Variants of a minibinder against SarZ

The starting design is a helical minibinder of 89 residues that has no reliably predicted way of sitting on its target, the HTH-type transcriptional regulator SarZ.

Target sequence: MNDALESFLYGTQFRRLLEKKLGPIEQQYGLQKIDMRILLFLYKSDDHNTSTDIMQLNMFTRGHISQSLTRLQKKGYIQMIQDQEDRRCTHNYLSEKAGEIIKELKKTFQNIKDIIFENVTEEEQKVLISVVKKVSQNVKNAL

Starting design: SLAQSLSDFQQFAMMYSDERDPHVIVILIFKLLQVYNETDNEDIQEKAFEALQIALKLQDPEVDAIKTWKELDKLMMEIIKELAEDENQ

Modelled complex:
């Protein structure tokens, strides 16, 4: 039995790897998991930067998101700008200071990817995906 | 928890949500199979299988990757919510 594969499939090994690699960044910058989630959201979401957009993030309460936005603003990682046409709408922009954290997060996610796929070739990955696709189609056709 | 496991993967996948990276697709296959195998909830199982079929579309260069990822993210959020509700009972 391959205990590592079984642990990855049925356990929390992916989450533990994420926590191991992201924890030092949290400690270095005095940030929480939610803070980094919001920074990543703003980085990837060109036009979806309102506080309402951010409130749609899974697994976090609206209160926790509000506290995170305040913390990020106070630490200088985001700038909150009231919409000129709708004063109830607040836009959140990444500051230049956030750039260092984003670069470290990108590097860390690439490192996680490299670790997971060490000695796993692109050909092997393509074969795996192809096999799953063929099996799924065969079952679908037989129904 | 299974809900947290899929939510952590969704955070990872967000970095690649406009791409067809085989690494992300492989992890997604494993995570969705984990959900399918570990839950006794047939509605969640059906949604996990549906999400797998959507993810497999990402291999086709003719498929709009951005639209497909949006569809996949929506379904994953539904699965995460339902898993969390089951786990709190």
């Amino acid at each position: 039995m391959n205990d590592a594969l079984e642990s990855f499939l049925y356990g929390t090994q992916f989450r533990r790897l994420l926590e191991k690699k992201l924890g030092p960044i949290e400690q270095q910058y005095g940030l929480q998991k939610i803070d980094m989630r919001i920074l990543l959201f703003l980085y990837k979401s060109d036009d979806h930067n309102t506080s309402t957009d951010i409130m749609q993030l899974n697994m976090f309460t609206r209160g926790h998101i509000s506290q995170s936005l305040t913390r990020l603003q106070k630490k200088g990682y985001i700038q909150m700008i009231q919409d000129q046409e709708d004063r109830r709408c607040t836009h959140n922009y990444l500051s230049e200071k956030a750039g260092e954290i984003i670069k470290e997060l990108k590097k860390t996610f690439q490192n996680i990817k490299d670790i997971i796929f060490e000695n796993v070739t692109e050909e092997e990955q393509k074969v795996l995906i192809s096999v799953v696709k063929k099996v799924s189609q065969n079952v679908k056709n037989a129904l | 928890s299974l809900a947290q496991s899929l939510s952590d993967f969704q955070q990872f996948a967000m970095m690649y949500s406009d791409e067809r990276d085989p690494h992300v697709i492989v992890i997604l296959i494993f995570k969705l199979l984990q959900v399918y195998n570990e839950t006794d909830n047939e509605d969640i199982q059906e949604k996990a299988f549906e999400a797998l079929q959507i993810a497999l579309k990402l291999q086709d260069p003719e498929v709009d990757a951005i639209k497909t990822w949006k569809e996949l993210d929506k379904l994953m959020m539904e699965i995460i919510k339902e898993l969390a509700e089951d786990e709190n009972q």

All structures and effects described here come from computation, and none from experiment. Each variant is made from, and compared with, the parent sequence, meaning the best design up to that point.

1. Q: What comes of reversing a charge in a binder loop, with D to R at position 21? Without a settled pose, D21 has no identifiable partners. A: Predicted affinity stays about the same, and the parent sequence is kept. The binder's placement remains uncertain, so there are no contacts to interpret.

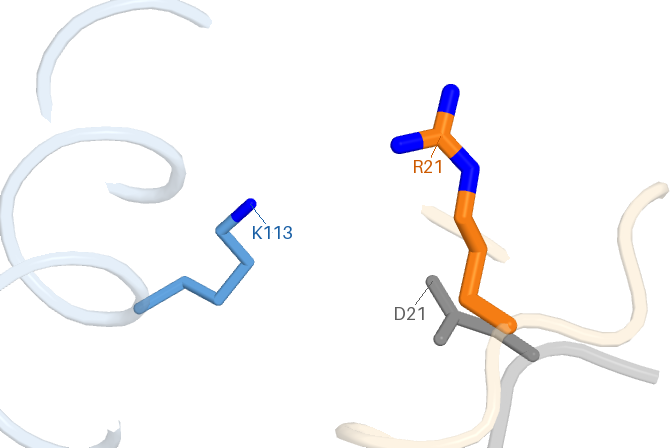
D to R at position 21 is shown with target K113, the old side chain in gray, the new one in orange and the target in blue. Each close-up shows one of several predicted models, with close polar atoms joined by dashes; the description keeps to bonds found in a majority of the models.

2. Q: What about M to E at position 77, in the binder's fourth helix, where the methionine's contacts are likewise unknown? A: The variant comes out about level in the prediction and is set aside. E77 only grazes target N58, which suggests that the added charge lies too far out to matter.

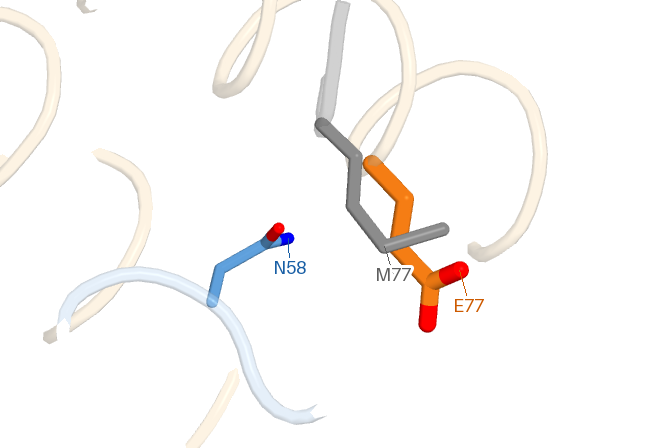
M to E at position 77 is shown with target N58.

3. Q: How does the binder respond to F to I at position 12 in the first helix, H to Y at position 23 in the second, and Q to H at position 59 in a loop? None of the old residues can be placed on the target. A: It is predicted to bind more weakly, and all three replacements are dropped. The pose is still unresolved, and the loss cannot be assigned to any one of them.

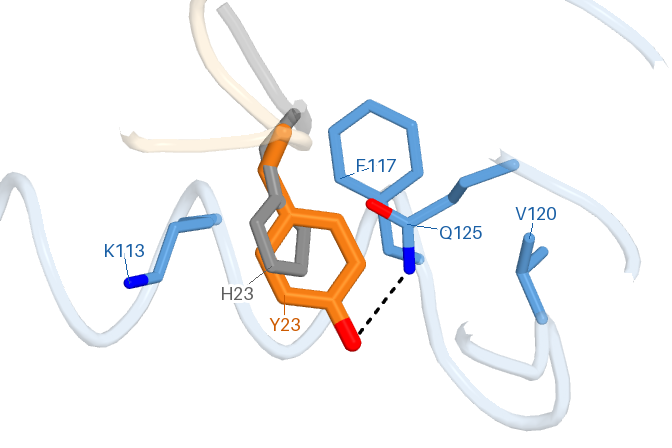
H to Y at position 23 is shown with target K113, F117, V120 and Q125.

4. Q: What follows from Y to Q at position 16 in the first helix, with P to N at position 22 and F to L at position 30 in the second? Again the old contacts are undefined. A: Predicted affinity hardly moves, and the parent sequence stays. In this model Q16 hydrogen-bonds to target K113, N22 hydrogen-bonds to target E122 and rests against I129, and L30 meets target L9. Plausible contacts alone do not make a better design.

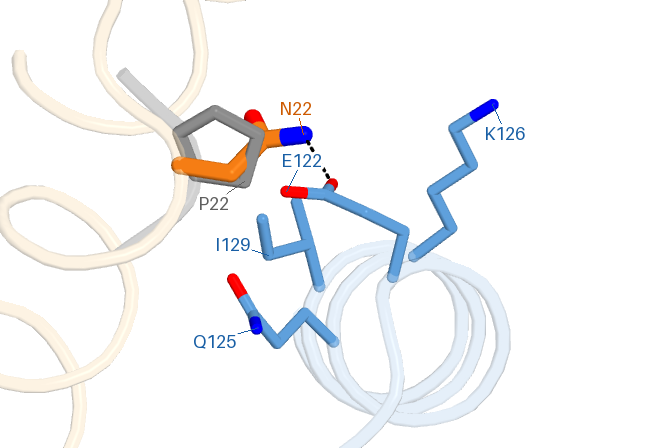
P to N at position 22 is shown with target E122, Q125, K126 and I129.

5. Q: What if each of the first three helices gains an aromatic ring, through D to W at position 8, N to F at position 37 and L to W at position 52? The old side chains have no assigned partners. A: The variant comes out behind in the prediction and is not kept. It has no dependable pose, so contacts cannot explain the decline.

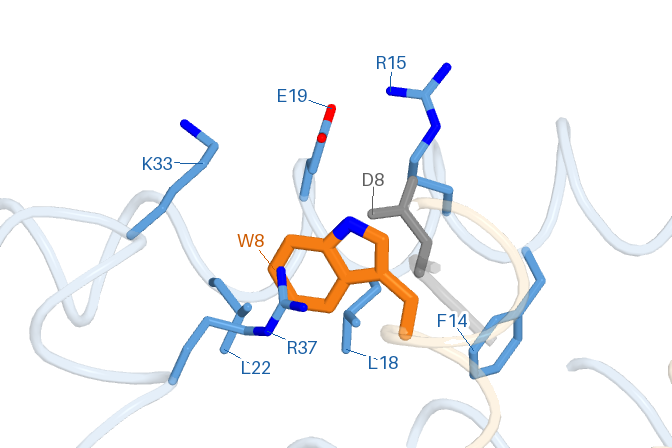
D to W at position 8 is shown with target residues including R15, L18, E19 and K33.

6. Q: What does H to A at position 23 do by itself? This trims a second-helix histidine, its contacts unknown, to a methyl group. A: Predicted affinity rises sharply, and the variant becomes the parent sequence. The binder now has a defined pose, with A23 against target K113 and F117 and its backbone hydrogen-bonded to target Q125. Probably the helix must approach closely here, leaving too little room for a ring. That would also fit the unresolved pose of the variant carrying Y23.

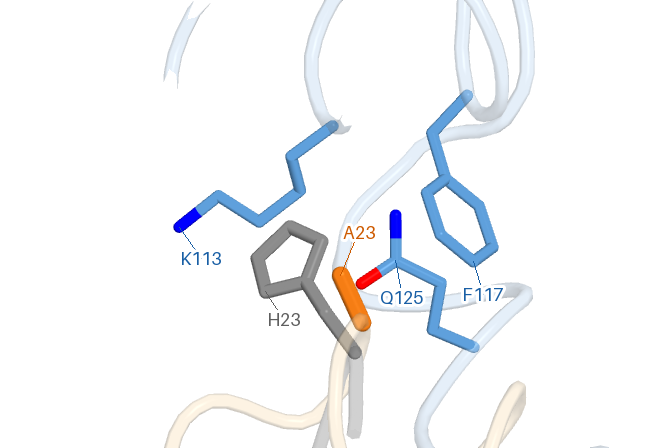
H to A at position 23 is shown with target K113, F117 and Q125.

7. Q: What is the effect of F to N at position 12? In the parent sequence, this first-helix ring lies among target F14, F109, I112 and K113. A: The variant is predicted to bind far more weakly, so F12 stays. With N12 the binder can no longer be placed reliably. A small polar amide presumably cannot fill this largely hydrophobic site or repay the cost of shedding its water.

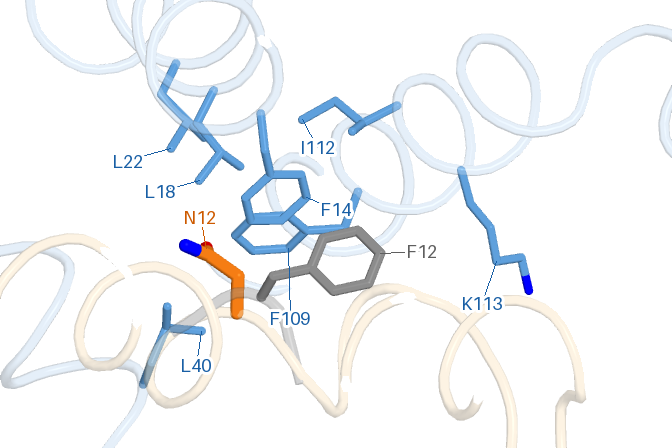
F to N at position 12 is overlaid on the parent sequence's pose, with target residues including F14, F109, I112 and K113.

8. Q: And F to M at position 30, where the second helix sets a ring against target L128? A: The prediction is essentially unchanged, and F30 is retained. M30 leans on target L9 instead. Binder Y16 loses its hydrogen bond to the backbone of target F109, while binder K31 and K81 part from target F14 and N58, respectively. Neither the ring nor these contacts seem decisive.

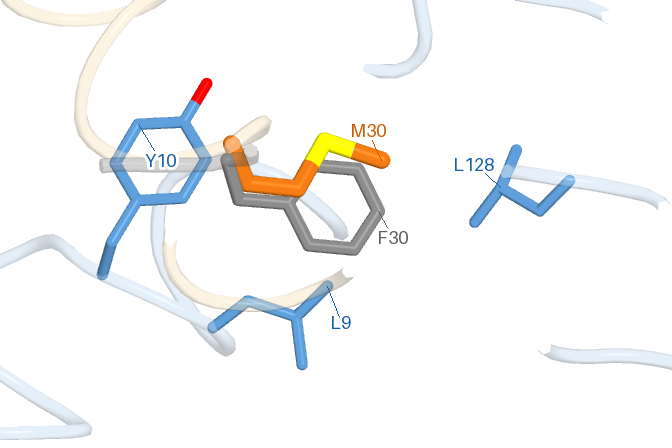
F to M at position 30 is shown with target L9, Y10 and L128.

9. Q: What happens with M to P at position 15, in the first helix? The methionine touches target L40, Y43, K106 and F109. A: This variant is predicted to bind more tightly and becomes the parent sequence. P15 keeps all those partners except Y43. Binder Q59 now reaches target K126, and binder Y16 gives up its hydrogen bond to the backbone of target F109. Proline usually disrupts helices, but near this helix's end it may allow a useful shift while still offering a nonpolar surface. The contacts do not settle the reason.

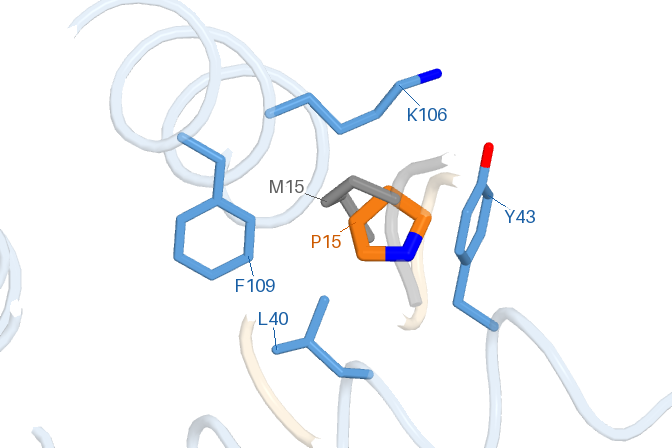
M to P at position 15 is shown with target L40, Y43, K106 and F109.

10. Q: How does P to Q at position 15 compare, given that the proline sits against target L40, K106 and F109? A: Predicted affinity falls, and the replacement is not carried forward. Q15 keeps only F109. Binder M14 loses target L40 and F41, and binder Q59 loses target K126, although binder F9 gains target F14. The patch seems to prefer a nonpolar residue, such as proline or methionine, to an amide.

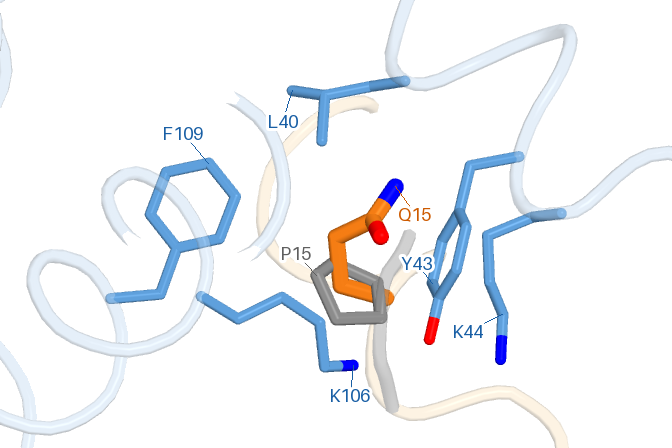
P to Q at position 15 is shown with target L40, Y43, K44, K106 and F109.

11. Q: What results from combining Q to F at position 11, P to M at position 15 and A to S at position 23? On the first helix, Q11 touches target R37 and L40, and P15 touches target L40, K106 and F109. On the second, A23 meets target K113, F117 and Q125. A: The combination comes out ahead in the prediction and becomes the parent sequence. F11 keeps the glutamine's partners and adds target K33, M36 and F109. M15 adds target L105 and a backbone hydrogen bond to target K44. S23 preserves the alanine's contacts, and its hydroxyl hydrogen-bonds to target Q125. Elsewhere, the backbone of binder S7 bonds to target R37, and target F14 gains binder F9 while losing binder K31. Burial of the new ring and the serine's bond are both plausible contributors, but no variant separates the three replacements.

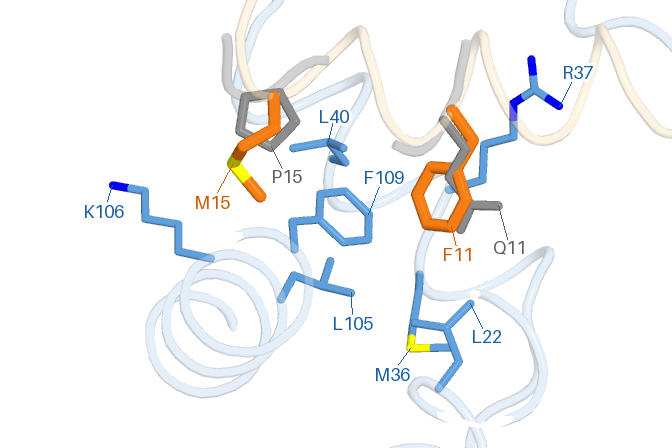
Q to F at position 11 and P to M at position 15 are shown with target residues including M36, R37, L40, L105 and F109.

12. Q: Does F to Y at position 49 make a difference? This third-helix ring only brushes target S136. A: Predicted binding is much the same, and the parent sequence stands. Y49 is just as marginal a neighbor of S136, and its hydroxyl apparently finds no useful partner.

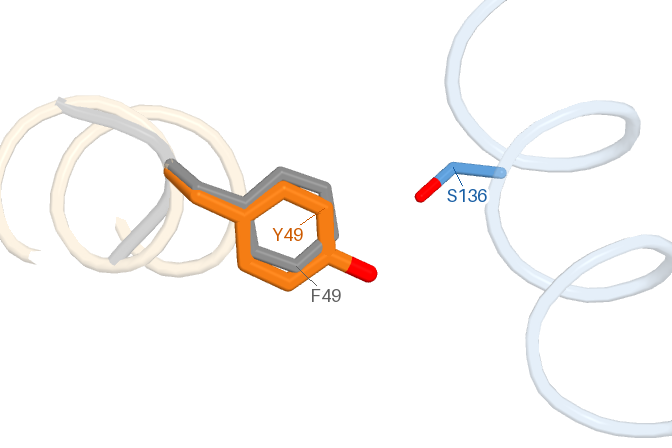
F to Y at position 49 is shown with target S136.

13. Q: What about I to Q at position 80, where the fourth helix rests on target loop residues N58 and M59? A: The two designs come out roughly even in the prediction, so I80 remains. Q80 hydrogen-bonds to target N58, and binder Q34 gains a hydrogen bond to the backbone of target Y10. The polar contacts may simply offset the lost packing.

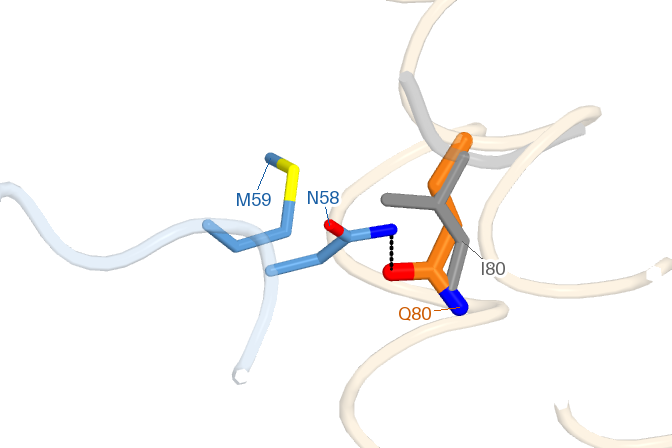
I to Q at position 80 is shown with target N58 and M59.

14. Q: What follows from F to N at position 49, which removes the ring that skims target S136? A: Predicted affinity holds about steady, and the parent sequence is unchanged. N49 makes no consistent contact with the target, and binder Q4 loses touch with target R15. Since F, Y and N fare alike, this position probably lies outside the working interface.

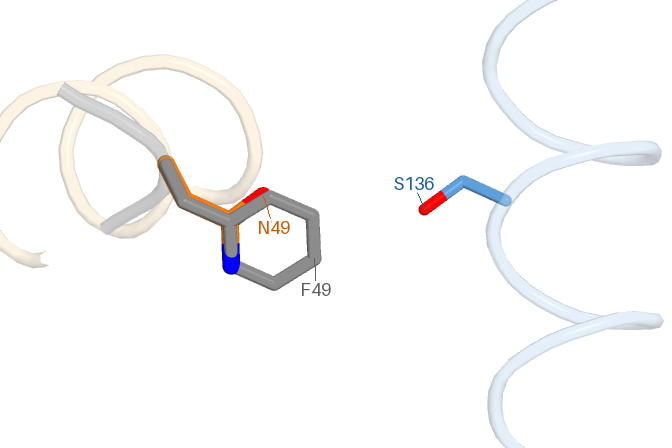
F to N at position 49 is shown with target S136.

15. Q: How does the second helix take S to N at position 23, V to L at position 26 and F to D at position 30? S23 meets target K113, F117 and Q125, V26 lies against target F117, Q125, L128 and I129, and F30 touches target Y10 and L128. A: The variant is predicted to bind about as tightly as the parent sequence, which is kept. N23 and L26 reproduce the old contacts, while D30 touches target L9 and hydrogen-bonds to the backbone of target G11. Binder P22 and K31 pick up target Q125 and F14, respectively. Position 23 appears to have room for a compact amide, though opposing effects could cancel here.

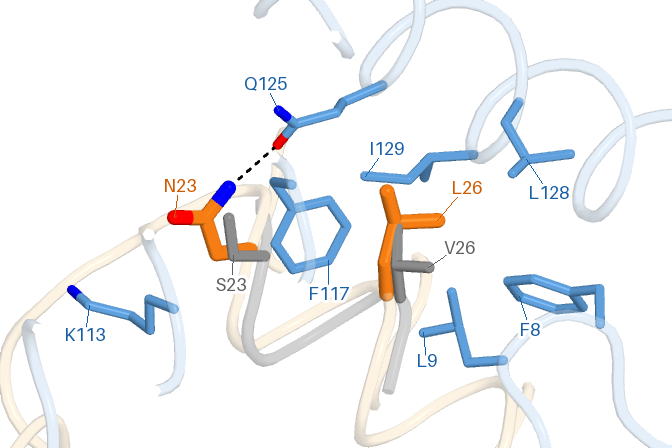
V to L at position 26 and S to N at position 23 are shown with target residues including K113, F117, Q125, L128 and I129.

16. Q: What does A to F at position 84 do, where the fourth helix makes only glancing contact with target M59? A: The prediction shows no clear change, and the replacement is not adopted. F84 lies against target M59, and binder K31 gains contact with target Y10. Extra surface beside this probably exposed loop seems to add little.

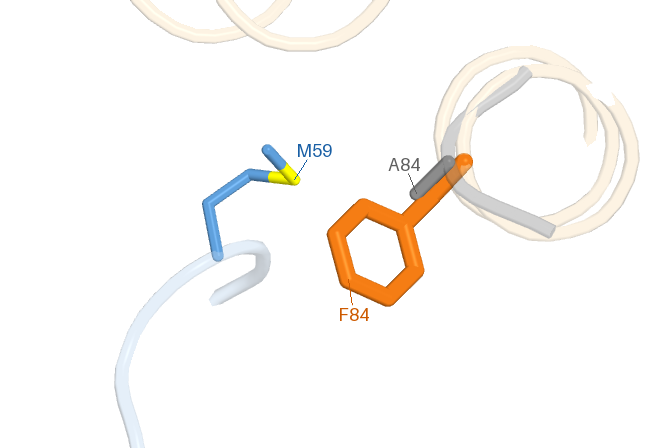
A to F at position 84 is shown with target M59.

The best design overall is variant 11, which has a confidently modelled interface and is predicted to bind far more tightly than the starting design. Because position 15 returns to methionine, it differs from the start only by Q to F at position 11 and H to S at position 23.

Final design: SLAQSLSDFQFFAMMYSDERDPSVIVILIFKLLQVYNETDNEDIQEKAFEALQIALKLQDPEVDAIKTWKELDKLMMEIIKELAEDENQ

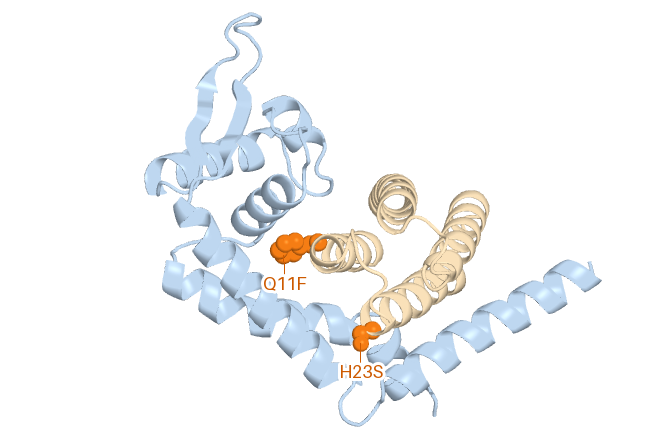
The whole final complex is shown with the target in pale blue, the binder in pale orange and the side chains that differ from the start as orange spheres.

Against SarZ, the predictions favor an interface carried by the binder's first two helices. On the first, they favor a large hydrophobic side chain at position 12, facing target F14, F109 and I112, and a nonpolar residue at position 15, facing target L40 and F109. An aromatic ring at position 11 fits alongside, although its benefit is seen only in combination. On the second helix, they favor a compact residue at position 23: alanine has the direct evidence, and serine and asparagine are accommodated along with other replacements. Nearby, valine or leucine at position 26 covers target F117, L128 and I129.

In the final model, salt bridges border this core, joining binder D8 to target R15 and K33, binder D18 to target K44, and binder D21 to target K113, though no variant tests them in that design. Binder positions 30, 49, 80 and 84 accept quite different side chains with little predicted effect. What the predictions disfavor is a polar amide at position 12 or 15, and a bulky ring at position 23.